Researcher: A lone tyrosine sits among the leucines and phenylalanines of this site, on an outer membrane protein beta-barrel domain-containing protein from unclassified Acidobacteriota.

The target sequence: MRKTFFFMLLILHGFSGILRGQERFGFEIGGYAARANWQERRFQVGPPQASPPFSVGFNYDDTNAYGIRFNLLSQNHWGGELAYSYQKNTVRLTRQSSTPVVLSGGVHHFFYNMVFYPMHYSARRVMPFATVGLGVAGYHLSDLARARAADPRVYGIGNLESIDNRFAFNYGVGVKVGVFSHFGIRADLRHLFSDVPRYGLLKESSNRNQFVLPTHGKLQTYEGSAGIYFHFLK

The starting 73-residue minibinder: DESVLNIFYARIEAKNKDGSGSLTIHIFVFLESDDDEDVFGADLFFRSFSDFIIFFFESNPDIDVDYDMSRFR

This is the structural model for those sequences.
């Protein structure tokens, strides 16, 4: 079964190339650390009337994520944000009466967010904000995890794909606190959603020896984060 | 049931009103999927990102913005 492939390409070119009105823009770059809290999902395998019913649990560990942000600020209440983060993480697949399958890897998050500032934006002091955005969750498995998944003496669940990219959505609230004219601190609370990665596992199979992961719905993450930012161009 | 490659494309050109300079941004989003929810999500992502870039430049009174958006299968 072919997995979803998503790719974005930006090509920029200009002539002479200084746009007017730089004083009407603000730019920020920042870094942050976050704690990600993942909600467990559980998926039923086979017909609903099976006795006993079988299910597969799907759970990422709660872990730290680290990221960068680039923000564009206009002279009104709105801004834009590009955010990237990475977390090393392990997914645990649990079946009844079987040893859990433990697969190391990580998660990349790329988001474009719109940012709303209820007060007119100023790089001065305390600026609460709300965000909403779309992006991609790039799920990956380590080579070790894939080797263990394939090895019949360990898990024997098949040849897993190393990458599974999924569309993601997030929203959040936060506050910026200016410390100096060019520097501040920021805290966010975010709620993230993506489709559940399968790493090439099938949702269904007529082969009863085939490990299946019948995913549905969204995989949810809650993040609390703290970071710093540098503000350029007023 | 079969995967289809979708390509979302935008060209956004920001030009100084006095003609002294310009910037062109080409945005490509490629999605290959057999799931309509993925196609909807990619379209929403593409439009929201493109609209923000347009909004960003349109908020500047010294800049004219010209743009086109298309989708290919």

Modeller: That is target Tyr112, which the binder's helix covers with Phe45, Phe49 and Phe52. The binder's second strand pairs with the target's backbone from Phe5 to Phe15. Every structure and binding effect here comes from computation, not experiment.

Researcher: Will the target be bound less tightly after the binder substitutions Ser22Glu and Phe30Tyr?

Modeller: Yes, less tightly, by prediction. Ser22 pairs with target Phe15, while Phe30 pairs with and packs against target Phe7. The mutant has no reliable placement, and neither substitution can be singled out.

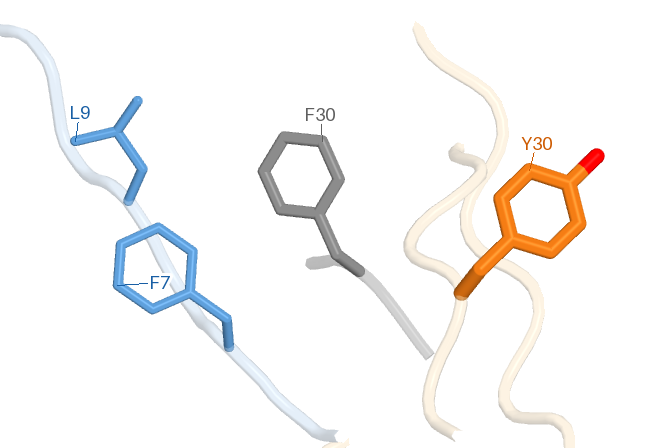
Phe30Tyr overlaid on the earlier pose near target Phe7 and Leu9, with the old side chain gray, the new orange and target residues blue. Throughout, dashed lines are the polar contacts of just the one model drawn; the text counts only contacts that most of the models share.

Researcher: So if I introduce Phe57Tyr and Pro61Ala, does binding go down?

Modeller: Yes, it is predicted to drop. Helix residue Phe57 rests against target Leu19, and loop residue Pro61 grazes target Arg24. A hydroxyl might suit that greasy contact poorly, or the loop might loosen, but the mutant's pose is too uncertain to tell.

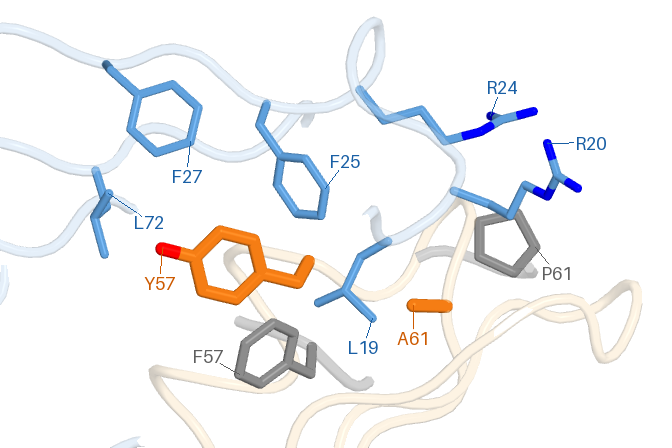
Phe57Tyr and Pro61Ala overlaid on the earlier pose near target Leu19, Arg20 and Arg24.

Researcher: Would Ala14Val with Glu32Asp make the binder better?

Modeller: Probably, yes; predicted binding improves, making this the current lead. In the first strand, Ala14 only brushes target Leu19, whereas the larger Val14 packs against target Ile18. Asp32 keeps the backbone pairing with target Phe5, though Ser22 loses its pairing with target Phe15. Added hydrophobic contact may help, but the substitutions share the credit.

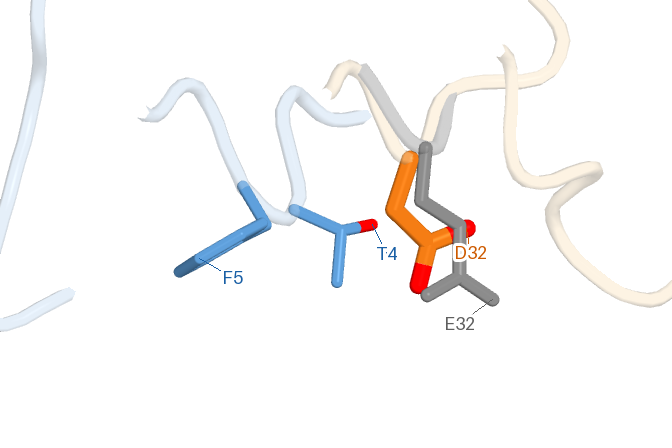
Glu32Asp beside target Thr4 and Phe5, with the old binder overlaid on the new pose.

Researcher: Will the target be bound less tightly after Ile27Met?

Modeller: Yes, the prediction is weaker than for the current lead. Ile27 lies against target Leu10, while the methionine mutant has no dependable pose. A flexible side chain may support the pairing strand less well.

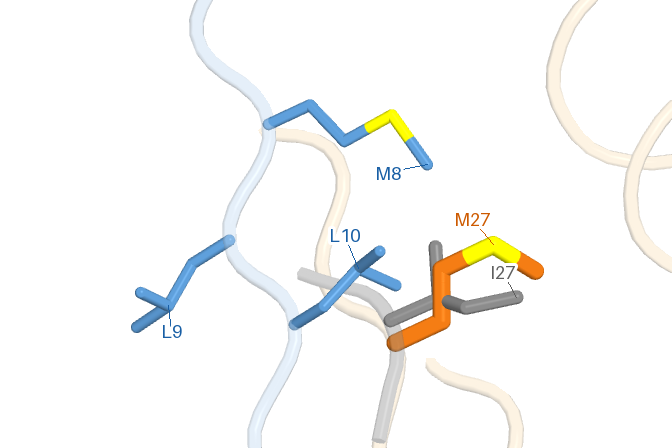
Ile27Met near target Met8, Leu9 and Leu10.

Researcher: If I introduce Asp35Met, does binding go down?

Modeller: Yes, modelled binding drops. Asp35 sits in a loop with no lasting target contact, and the mutant cannot be placed with confidence, so contacts offer no explanation.

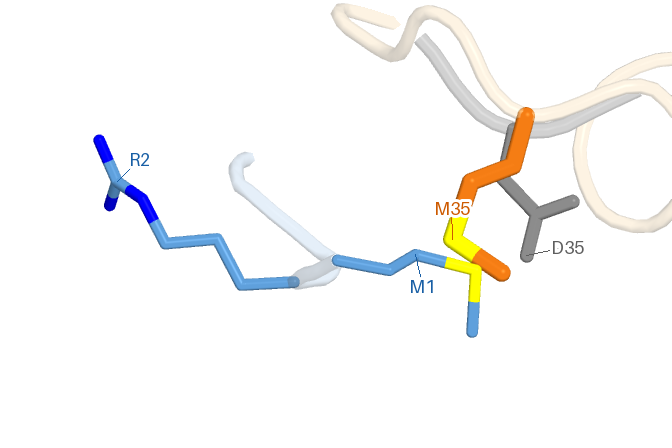
Asp35Met overlaid on the earlier pose near target Met1 and Arg2.

Researcher: Would Ser59Gln make the binder better?

Modeller: Probably not; it looks worse in the prediction. Helix residue Ser59 only skims target Asn76. Glutamine reaches farther, but with its pose unsettled, the cause is unclear.

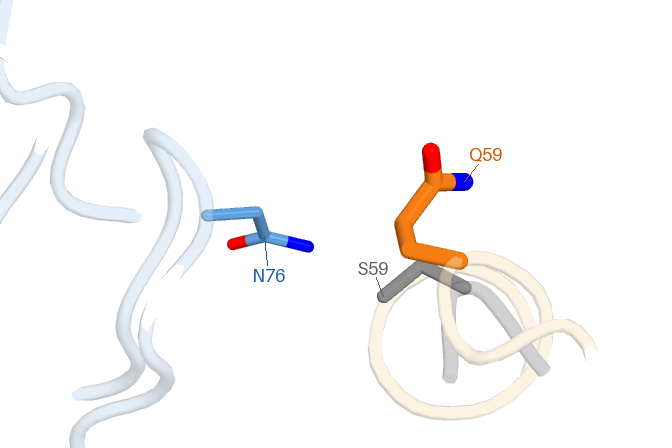
Ser59Gln near target Asn76.

Researcher: Will the target be bound less tightly after Ser22Glu alone?

Modeller: No, much more tightly, by prediction, and this becomes the current lead. Serine and glutamate alike only graze target His13, Gly14 and Ile18, so the effect may be indirect. Binder Asn16 gains contact with target Ile18 and Phe49 with target Phe110, while Phe56 leaves target Phe25.

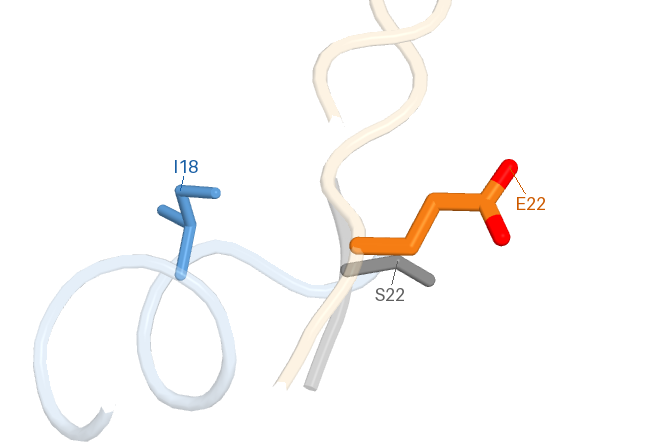
Ser22Glu near target Ile18.

Researcher: So if I introduce Ile27Leu and Phe30Tyr, does binding go down?

Modeller: Yes, computed binding drops. Leu27 adds target Met8 to the Leu10 contact, and Tyr30 holds target Phe7 as before. However, binder Thr24, Val29 and Asp32 lose packing on target His13, Met8 and Phe5 respectively, suggesting a looser strand overall.

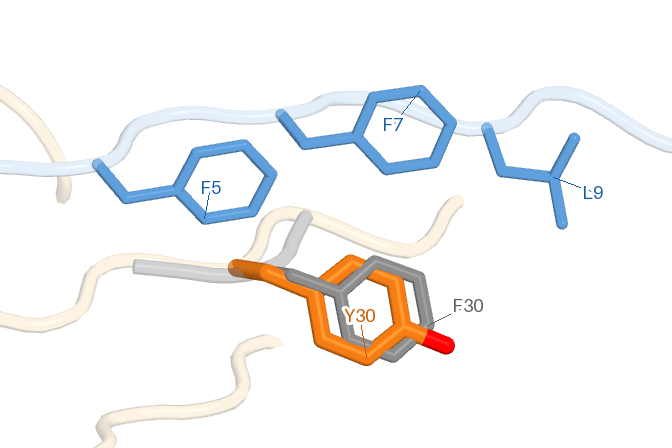
Phe30Tyr beside target Phe5, Phe7 and Leu9.

Researcher: Would Leu23Ile make the binder better?

Modeller: Probably not; the prediction looks far worse. In the pairing strand, Leu23 nestles among target Leu12, Gly14, Phe15 and Ile18. Ile23 meets target Leu19 instead, and Val14 also loses target Ile18. Branching closer to the backbone may fit this hollow badly.

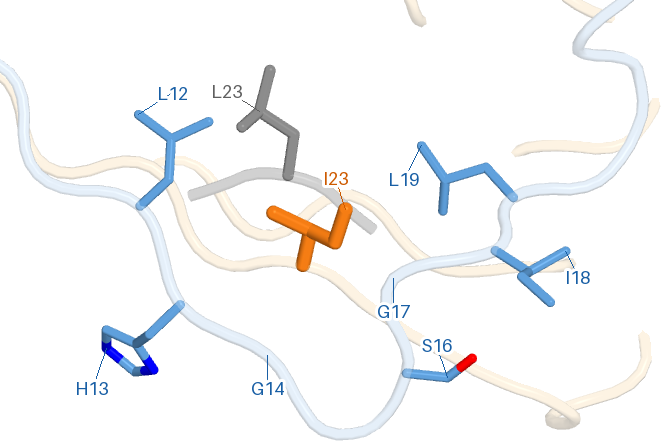
Leu23Ile among target Leu12, Gly14, Ile18 and Leu19.

Researcher: Will the target be bound less tightly after His26Phe?

Modeller: Yes, far less tightly, as modelled. His26 pairs with and packs against target Ile11. Phenylalanine might seem suited to that neighbour, but the mutant has no trustworthy pose. Histidine's smaller, polar ring may matter.

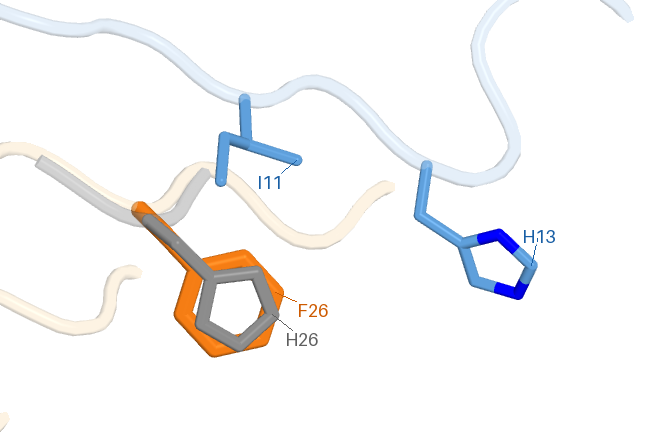
His26Phe near target Ile11 and His13.

Researcher: If I introduce Gly41Leu, does binding go down?

Modeller: Yes, predicted binding drops steeply. Neither residue makes steady target contact from this helix position. Binder Phe45 gains target Phe167, but Phe49 loses target Phe110 and Phe56 loses target Gly80, so the added bulk may shift the helix here.

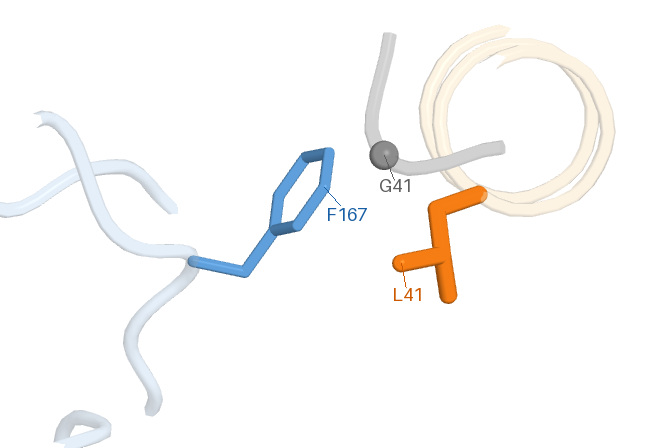
Gly41Leu near target Phe167.

Researcher: Would Phe30Tyr with Gly41Leu make the binder better?

Modeller: Probably, yes; predicted binding improves, and both enter the current lead. Where glycine offers no side chain, Leu41 now packs against target Asn165 and Phe167. Binder Phe28 gains target Ile11, Ser48 gains target Tyr112, and Phe56 regains target Phe25. Leu41 apparently needs Tyr30, though Tyr30's unchanged hold on target Phe7 doesn't reveal why.

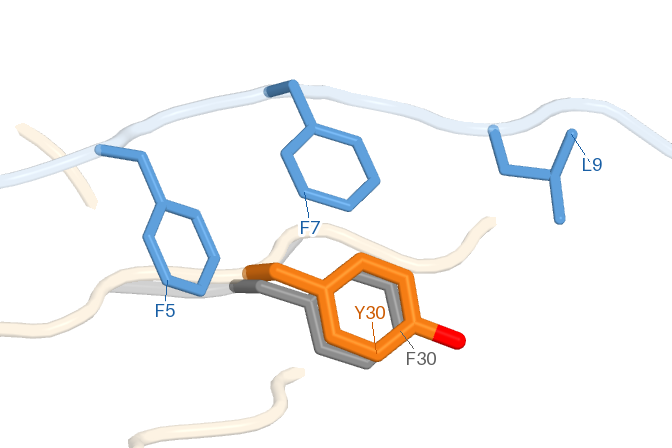
Phe30Tyr beside target Phe5, Phe7 and Leu9.

Researcher: Will the target be bound less tightly after Leu23Ile in this background?

Modeller: Yes, far less tightly, by prediction. Ile23 keeps target Leu12 and reaches Leu19, but gives up Gly14, Phe15 and Ile18. Binder Val14 again loses target Ile18, consistent with a shape mismatch.

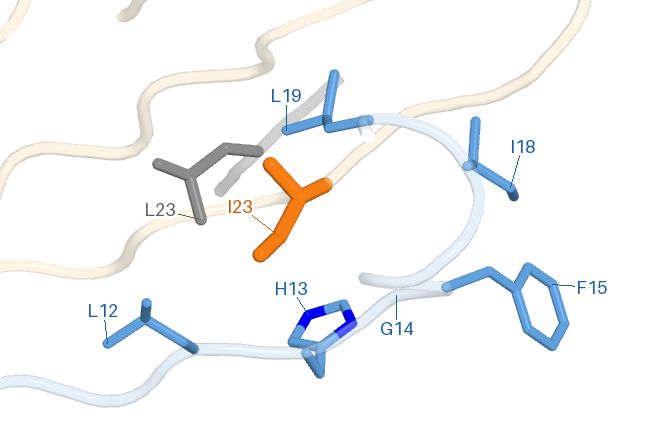
Leu23Ile among target Leu12, Phe15, Ile18 and Leu19.

Researcher: So if I introduce Leu23Ile and Leu31Val, does binding go down?

Modeller: Yes, modelled binding falls sharply. Ile23 leaves the hollow for target Ser16 and Leu19. Farther along the strand, Leu31 packs against target Phe6, whereas the shorter valine only brushes target Thr4 and Phe5. Leu23Ile alone is already costly in the predictions, so valine's share is uncertain.

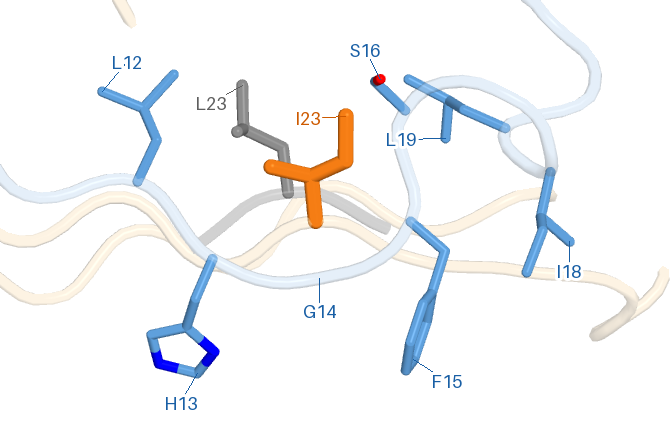
Leu23Ile near target Phe15, Ser16, Ile18 and Leu19.

Researcher: Would His26Phe with Ile27Leu make the binder better?

Modeller: Probably not; predicted binding looks far worse. Phe26 keeps target Ile11, and Leu27 keeps target Met8 and Leu10. Yet binder Thr24 loses packing on target His13, and Phe28 on target Ile11. The pair may disturb its neighbours, though neither is isolated here.

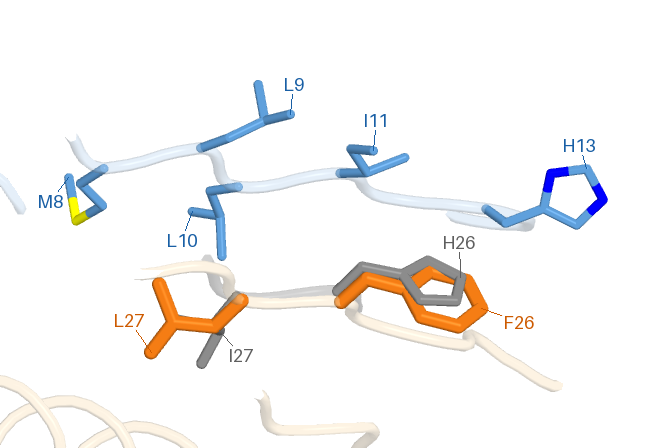
His26Phe and Ile27Leu along target Met8, Leu10, Ile11 and His13.

Researcher: Which design comes out best overall?

Modeller: The one carrying Ala14Val, Ser22Glu, Phe30Tyr, Glu32Asp and Gly41Leu. It is predicted to bind far better than the start, with a confidently modelled interface.

Its sequence: DESVLNIFYARIEVKNKDGSGELTIHIFVYLDSDDDEDVFLADLFFRSFSDFIIFFFESNPDIDVDYDMSRFR

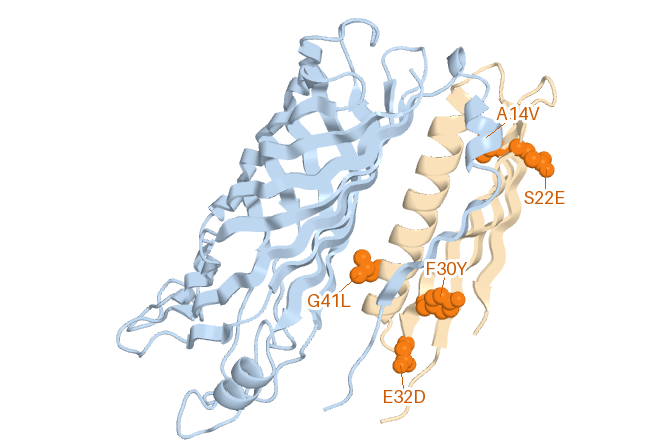
The final complex, with the target pale blue, the binder pale orange and side chains differing from the start as orange spheres.

Researcher: What does this target want from a binder?

Modeller: The predictions favor a strand whose residues 24, 26, 28, 30 and 32 pair with the backbone of target His13, Ile11, Leu9, Phe7 and Phe5. Between them belong hydrophobic side chains, notably Leu23 in its hollow, Ile27 on target Met8 and Leu10, and Leu31 on target Phe6.

They also favor an aromatic helix face, with Phe45, Phe49 and Phe52 around target Tyr112, and Phe56 and Phe57 on target Phe25 and Leu72. Leu41 suits target Phe167 when accompanied by Tyr30. At the edge, they favor Glu22, Val14 on target Ile18, and Asp18 forming a salt bridge with target Arg24.

They disfavor isoleucine at binder position 23, phenylalanine at 26, methionine at 27 or 35, glutamine at 59, and Leu41 without Tyr30.